# Mutating a nanobody against a Streptomyces DUF5133 protein

The starting design was a nanobody (VHH) modelled with all three of its CDR loops against the helices of a DUF5133 domain-containing protein from Streptomyces. The target sequence may represent one domain of that protein. Nothing here was measured: the structures were computed, and every statement about binding was inferred from them.

Target: MLLPDRNTVERLLRHYRTQEQSVLDGPCDLSVRRRFEDTAYTLCVLMGVRSTAEALVAAERYVATRASL

Starting nanobody: QVQLVESGGGLVQAGGSLRLACIASGRTSSIIAMAWFRQAPGKEREFVAAIRWYAGDTYYGESVKGRFTISRDNAKNTVYLQMNRLKPEDTAVYFCAASNNYGLDPDVESEYEFWGQGTQVTVSS

The predicted pose of the binder on its target:
Amino acid sequence: MLLPDRNTVERLLRHYRTQEQSVLDGPCDLSVRRRFEDTAYTLCVLMGVRSTAEALVAAERYVATRASL
Amino acid sequence: QVQLVESGGGLVQAGGSLRLACIASGRTSSIIAMAWFRQAPGKEREFVAAIRWYAGDTYYGESVKGRFTISRDNAKNTVYLQMNRLKPEDTAVYFCAASNNYGLDPDVESEYEFWGQGTQVTVSS
Repeated sequence: MLLPDRNTVERLLRHYRTQEQSVLDGPCDLSVRRRFEDTAYTLCVLMGVRSTAEALVAAERYVATRASL
Repeated sequence: QVQLVESGGGLVQAGGSLRLACIASGRTSSIIAMAWFRQAPGKEREFVAAIRWYAGDTYYGESVKGRFTISRDNAKNTVYLQMNRLKPEDTAVYFCAASNNYGLDPDVESEYEFWGQGTQVTVSS
């Protein structure tokens, strides 16, 4: 399995953080929730894991400077 | 904008414990790491501890390793510093800091974009 592009993973993590906050702030339309679910799914695929929680941990460690070396 | 407010500082006898809290508000979705730094009178600001947002990886300054524990409650946008076995040399103003840079070196002060006003901790002998 090829290593995912670091900038892509970082961008998805930032999207996830923003979308997560939008969902937590109150009712949101279906398009926002759908994008949030799509972002979580994409992170799972890129990190090769089945759960969003595992994907967030793996992605965060991946984009950290020390983890990539 | 991100605002950080520290609490829990005070006066404690040597050997005692304190728990600091730092609450983040504003655009907190930009925070990916939080840290504590401290500054004693006449000294430069010193790294104490840091934690990453999702993985919870922790980092400690050598002088506090084994005595202090950093933890987080992401739902409350809060980080804590549990300080045990306090010594007079731990006396300082403790600052909460946050970074939006995933590539940060956790112990480097200039990597942190947002800072609180600080809370005084005084350890008497």

Residues are numbered sequentially along each chain, without an antibody numbering scheme.

In CDR1, T28 and I31 made backbone hydrogen bonds to target R17, and S29 rested against it. In CDR2, Y54 lay among target L13, Y16, R17, L56 and E60 and hydrogen-bonded to E20. Binder W53, Y54 and A55 made backbone hydrogen bonds to target E60, while R52 touched target A64 and D57 formed a salt bridge with target R61. In CDR3, N100 made a backbone hydrogen bond to target R14, and Y102 covered target E10, L13, R14 and V63.

Each round mutated the reference, meaning the best design up to that point, and was compared with it. All mutations were in the nanobody.

## Round 1: R52H

With R52H in CDR2, predicted affinity fell sharply. The arginine had rested against target A64, and the histidine variant could not be placed reliably on the target. Arginine's reach or charge may have mattered, although such a modest contact hardly explained so large a loss. The starting design remained the reference.

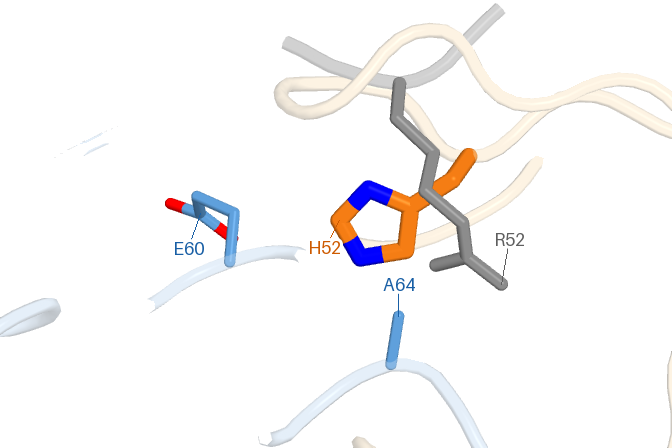
R52H near target E60 and A64, with the old side chain gray, the new one orange and target residues blue. These views use one predicted model apiece and draw its polar contacts as dashes; some don't hold up in repeat predictions, and the text doesn't count them.

## Round 2: W53H and A55S

The CDR2 pair W53H and A55S was predicted to be beneficial. H53 kept tryptophan's contact with target R17 and added a hydrogen bond to it. S55 gave up alanine's contact with target V57, stayed against R61 and gained a further hydrogen bond to E60. Binder R72 also came near target R17, a like charge.

Both new side chains offered polar groups to a charged surface, a plausible source of the gain, but their contributions could not be separated. The double mutant became the reference.

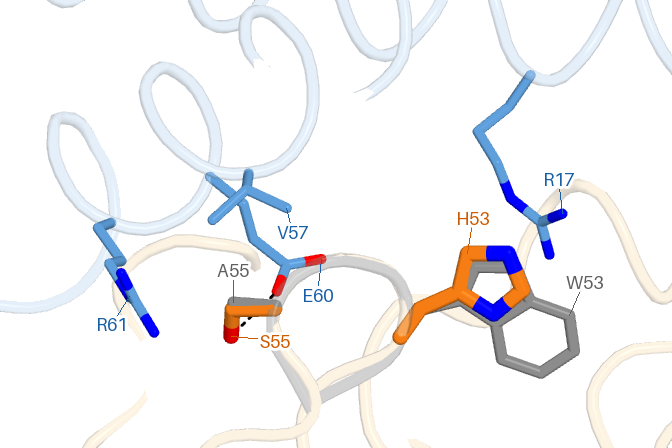
W53H and A55S with target R17, V57, E60 and R61.

## Round 3: S29Y and Y102I

Combining S29Y in CDR1 with Y102I in CDR3 left predicted affinity about level. Y29 retained the backbone hydrogen bond to target R17 and the contact with Q21, but no longer lay against R17. I102 covered target E10, L13, R14 and V63, losing only tyrosine's contact with E60. Binder R72 was no longer close to target R17. The reference was unchanged.

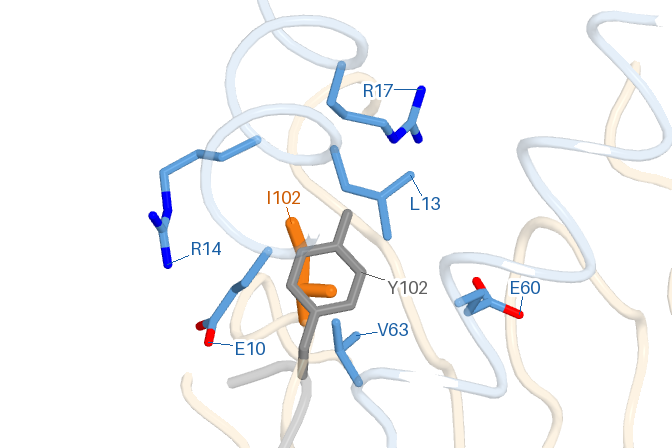
Y102I among target E10, L13, R14, R17, E60 and V63.

## Round 4: Y102I

On its own, Y102I was predicted to be neutral. This CDR3 position again lost target E60 and kept its other partners, suggesting that a branched hydrophobic side chain could stand in for the ring. Elsewhere, target R17 lost its contact with binder S29, its hydrogen bond with H53 and its unfavorable proximity to R72, changes that may have offset each other. The mutation was not adopted in this round.

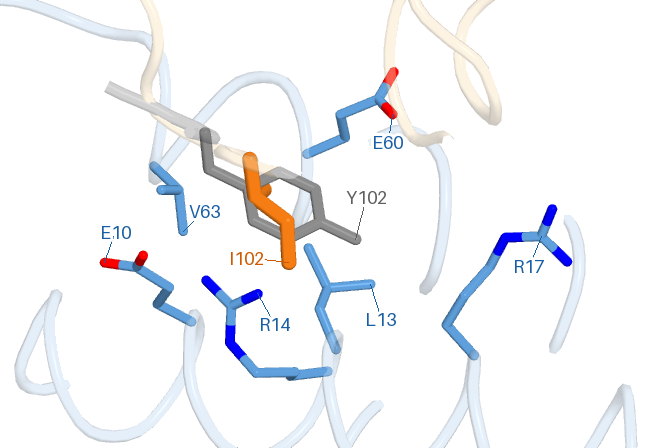
Y102I beside target E10, L13, R14, R17, E60 and V63.

## Round 5: S29Y and R52V

S29Y in CDR1 and R52V in CDR2 together lowered predicted affinity steeply, and neither was kept. In the reference, S29 had touched target R17 and Q21, and R52 had lain against target E60 and A64. The variant had no dependable binding pose. Because Y29 was tolerated in round 3 and histidine at 52 was not in round 1, suspicion fell on the lost arginine, though this pair did not isolate it.

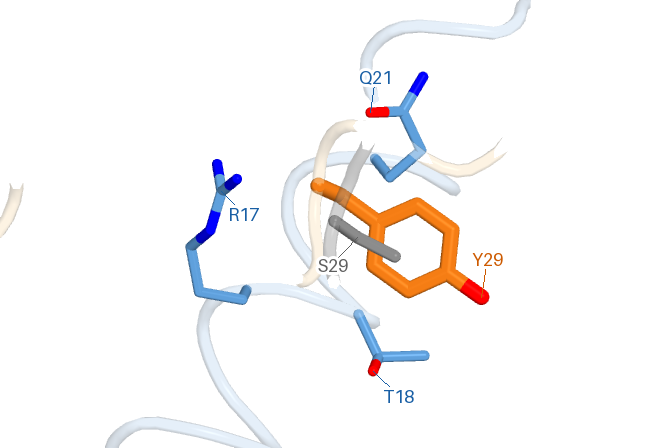
S29Y laid onto the earlier design's pose, with target R17, T18 and Q21.

## Round 6: N101T

The CDR3 mutation N101T was predicted to be strongly deleterious and was dropped. N101 had only grazed target R14, yet no convincing complex emerged with threonine. The contacts did not explain this. Threonine branches close to the backbone and might have disturbed the loop that presented N100 and Y102.

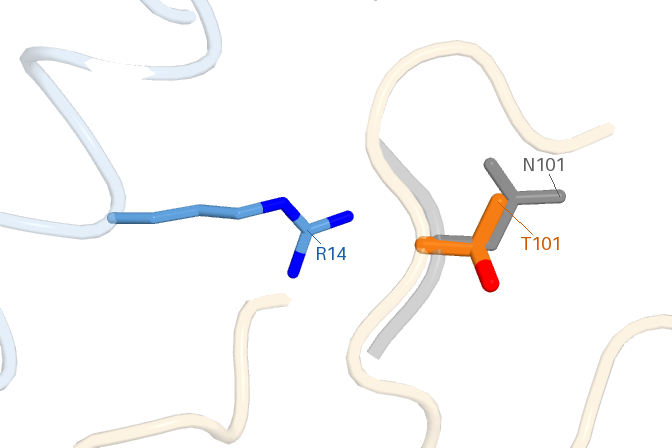
N101T laid onto the earlier design's pose, next to target R14.

## Round 7: S55G and G103I

Predicted affinity dropped far below the reference with S55G in CDR2 and G103I in CDR3. S55 had hydrogen-bonded to target E60 and touched R61, while G103 had just brushed target V63. The variant's placement was uncertain. Glycine removed a hydroxyl and isoleucine added bulk where there had been no side chain, so either could have been responsible. Both were discarded.

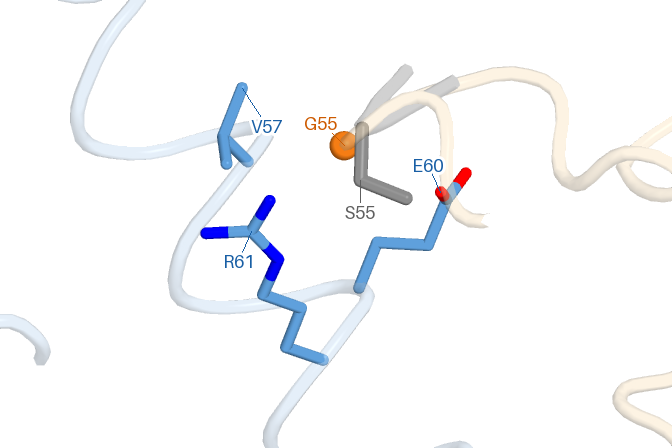
S55G laid onto the earlier design's pose, with target V57, E60 and R61.

## Round 8: D57N

D57N, in CDR2, caused a large fall in predicted affinity. Aspartate had formed a salt bridge with target R61, and with asparagine the complex could not be modelled with confidence. The two side chains are nearly the same size and shape, which pointed to the negative charge as the important feature. D57 stayed.

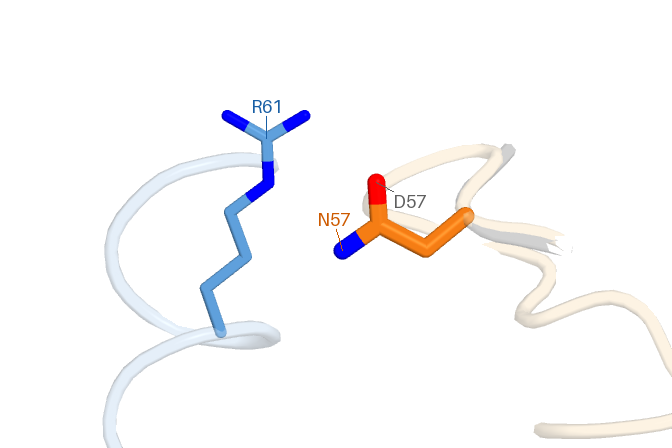
D57N laid onto the earlier design's pose, beside target R61.

## Round 9: H53W and Y102F

Pairing H53W in CDR2 with Y102F in CDR3 was predicted to be highly deleterious. H53 had bonded to target R17 and, through the backbone, to E60, while Y102 had covered the patch around target L13. No trustworthy pose was found for the variant.

The result was hard to assign. Tryptophan had been accommodated in the starting design, and round 4 suggested that the tyrosine hydroxyl was dispensable. The reference stood.

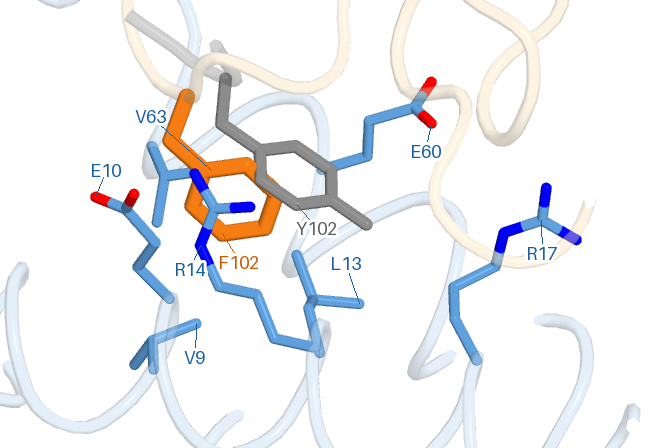
Y102F laid onto the earlier design's pose, among target V9, E10, L13, R14, R17, E60 and V63.

## Round 10: T28K

Predicted affinity rose with T28K in CDR1. Lysine made the same backbone hydrogen bond to target R17 as threonine and added no contact of its own. Binder R72 was no longer near target R17, but that had also happened in rounds 3 and 4 without a gain, so the contacts left the improvement unexplained. K28 was carried into the new reference.

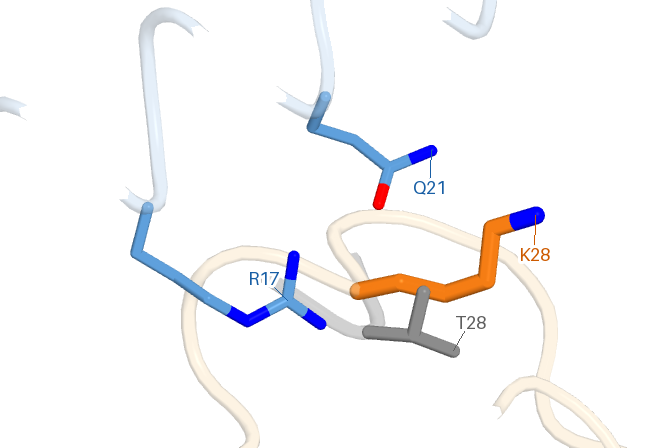
T28K with target R17 and Q21.

## Round 11: Y54F

Y54F in CDR2 sent predicted affinity sharply down. The tyrosine had nestled among target L13, Y16, R17, L56 and E60 and hydrogen-bonded to E20, whereas the phenylalanine variant found no reliable pose. Since only a hydroxyl was removed, the bond to E20 was probably important, and a ring alone appeared insufficient. Y54 was retained.

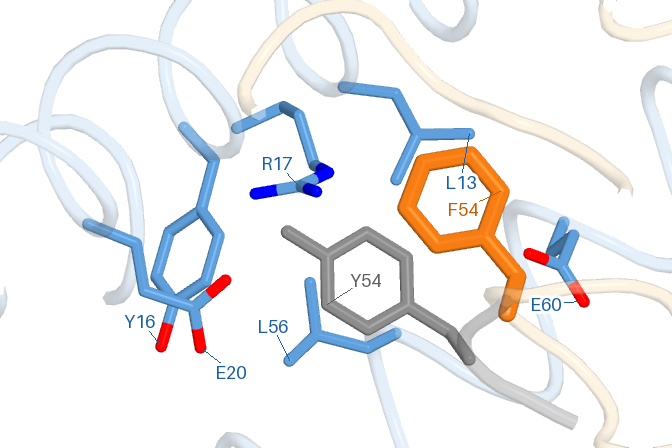
Y54F laid onto the earlier design's pose, among target L13, Y16, R17, E20, L56 and E60.

## Round 12: K28N and G103F

Together, K28N in CDR1 and G103F in CDR3 were predicted to weaken binding greatly. K28 had made a backbone hydrogen bond to target R17, and G103 had skimmed target V63 and A64. The variant could not be positioned with confidence. Asparagine could in principle keep a backbone bond, so crowding by phenylalanine was a plausible cause, although the loss of lysine could not be excluded. Neither mutation was kept.

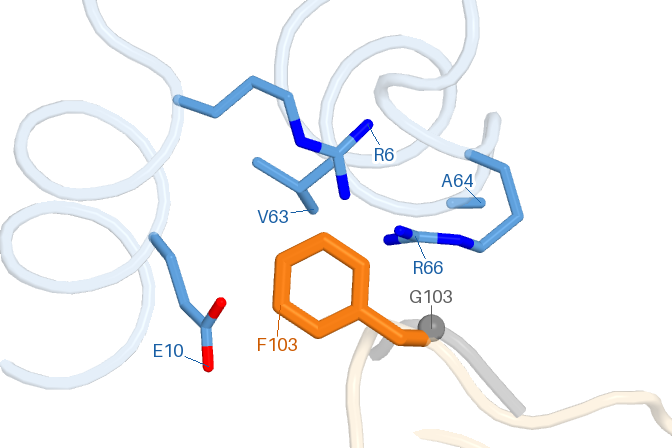
G103F laid onto the earlier design's pose, with target R6, E10, V63, A64 and R66.

## Round 13: Y102I

Made on the reference that now carried K28, the CDR3 mutation Y102I was predicted to be beneficial. Isoleucine once more kept target E10, L13, R14 and V63 and let go of E60. Binder Y54 gained a packing contact with target E20, while S29 lost its contact with target R17.

A slightly closer fit of Y54 may have helped, but the contacts did not establish why the outcome differed from round 4. A mutation's predicted effect could evidently depend on its background. I102 joined the reference.

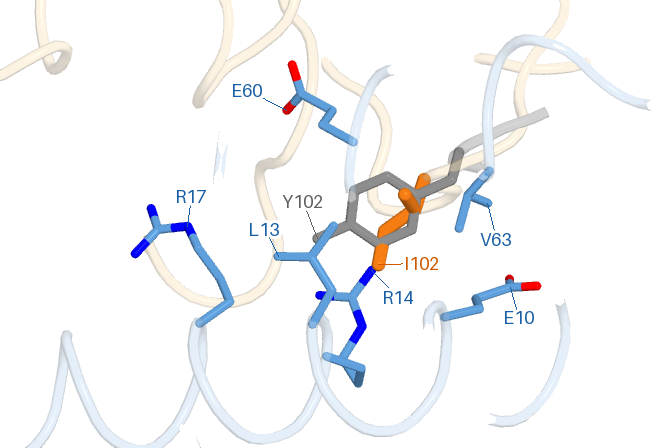
Y102I surrounded by target E10, L13, R14, R17, E60 and V63.

## Round 14: I31L

I31L in CDR1 lowered predicted affinity and was set aside. Both residues made the same backbone hydrogen bond to target R17, so the contacts offered no explanation. Isoleucine's shape may have supported the loop better from within the nanobody.

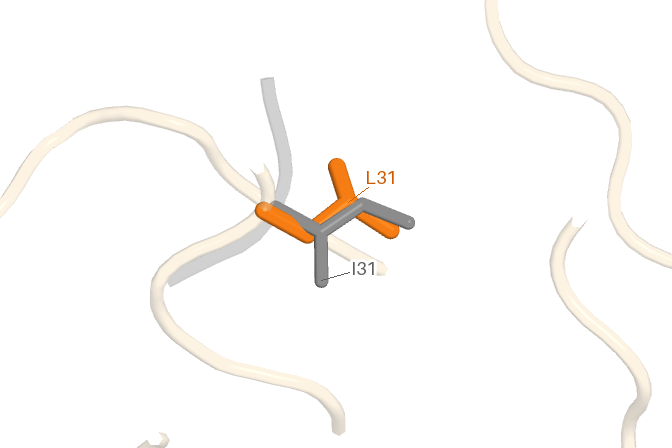
I31L, with no target residue close enough to be drawn.

## Round 15: Y54E

The CDR2 mutation Y54E was predicted to be severely deleterious. Tyrosine had touched target L13, Y16, R17, E20, L56 and E60, and no credible pose remained with glutamate. The replacement removed the ring and would have put a negative charge near target E20 and E60. Read with round 11, this suggested that the site needed both the ring and its hydroxyl. The reference kept Y54.

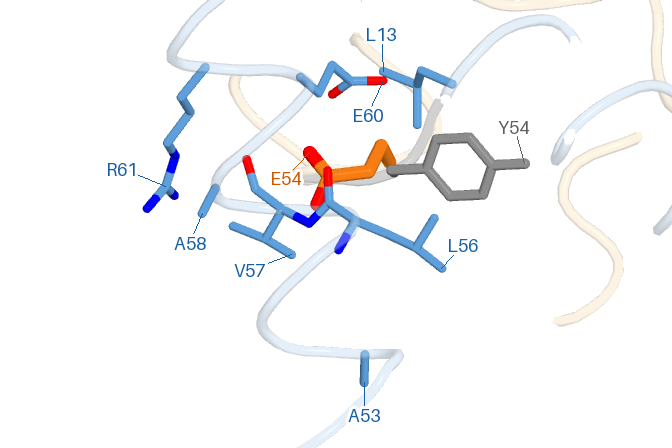
Y54E laid onto the earlier design's pose, with target L13, A53, L56, V57, A58, E60 and R61.

## Round 16: S55T and G103P

A steep loss of predicted affinity followed S55T in CDR2 with G103P in CDR3. S55 had bonded to target E60 and touched R61, and G103 had lain lightly against target V63 and A64. The variant's pose was unreliable. Threonine kept a hydroxyl but added a methyl group, while proline restricted a previously flexible backbone. Either might have spoiled the fit, and both were dropped.

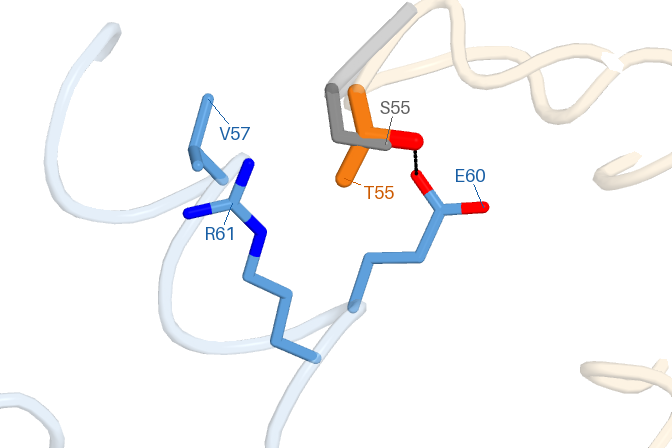
S55T with target V57, E60 and R61.

## Round 17: D57S

With D57S in CDR2, predicted affinity fell a long way. Serine could not reproduce the salt bridge to target R61, and the model gave no secure placement. As with asparagine, a polar but uncharged side chain seemed inadequate here. The reference was unchanged.

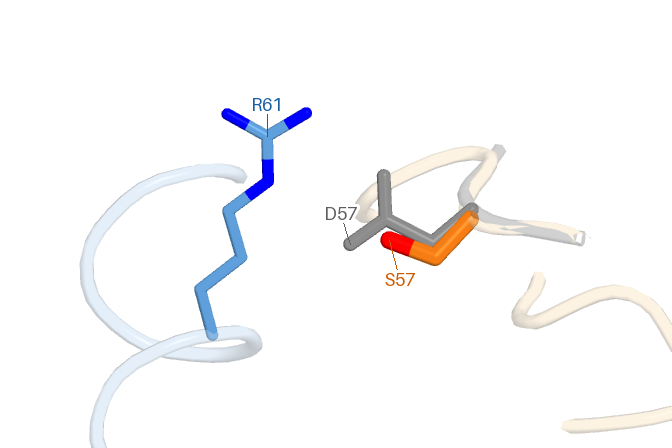
D57S laid onto the earlier design's pose, next to target R61.

## Round 18: I31M and G103A

I31M in CDR1 combined with G103A in CDR3 was predicted to be strongly deleterious. M31 lost the backbone hydrogen bond to target R17 and only grazed that residue. A103 brushed target E10 as well as glycine's neighbors, V63 and A64. Elsewhere, binder H53, Y54 and I102 lost packing against target R17, E20 and E10, respectively. These scattered losses suggested a shift across the interface that could not be assigned to either mutation alone. Neither was adopted.

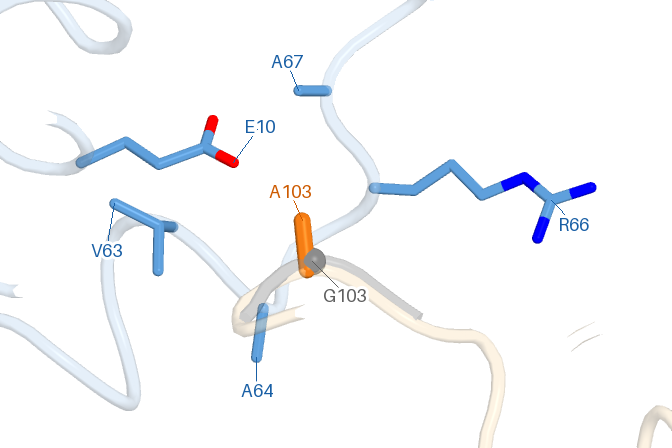
G103A with target E10, V63, A64, R66 and A67.

## The final design

The best design was the reference from round 13, carrying T28K, W53H, A55S and Y102I. Its predicted affinity was far above that of the start, and its interface was modelled with confidence.

Final nanobody: QVQLVESGGGLVQAGGSLRLACIASGRKSSIIAMAWFRQAPGKEREFVAAIRHYSGDTYYGESVKGRFTISRDNAKNTVYLQMNRLKPEDTAVYFCAASNNIGLDPDVESEYEFWGQGTQVTVSS

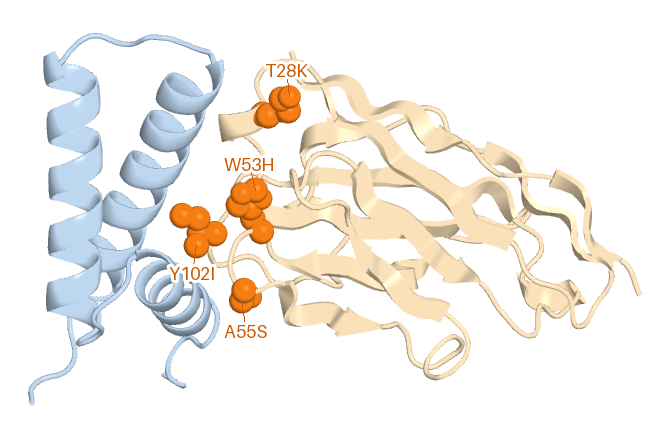
The whole final complex, with the target pale blue, the binder pale orange and side chains that differ from the start as orange spheres.

## What the predictions favor on this target

In CDR2, the predictions favor tyrosine at 54, with its ring between the target's helices and its hydroxyl available to E20. They also favor a negative charge at 57, opposite target R61, and arginine at 52, beside target E60 and A64. H53 against target R17 and S55 bonded to target E60 are favored as a pair.

In CDR1, the interface relies largely on backbone hydrogen bonds to target R17, with lysine preferred at 28 and isoleucine at 31. In CDR3, N100 bonds to target R14, and position 102 suits a hydrophobic side chain over target L13 and V63, with isoleucine preferred in the final background.

The predictions argue against removing the hydroxyl at 54, neutralizing D57, shortening R52 or placing threonine at 101. Glycine is the cautious choice at 103, since every variant that replaced it fared far worse, although each also carried another mutation.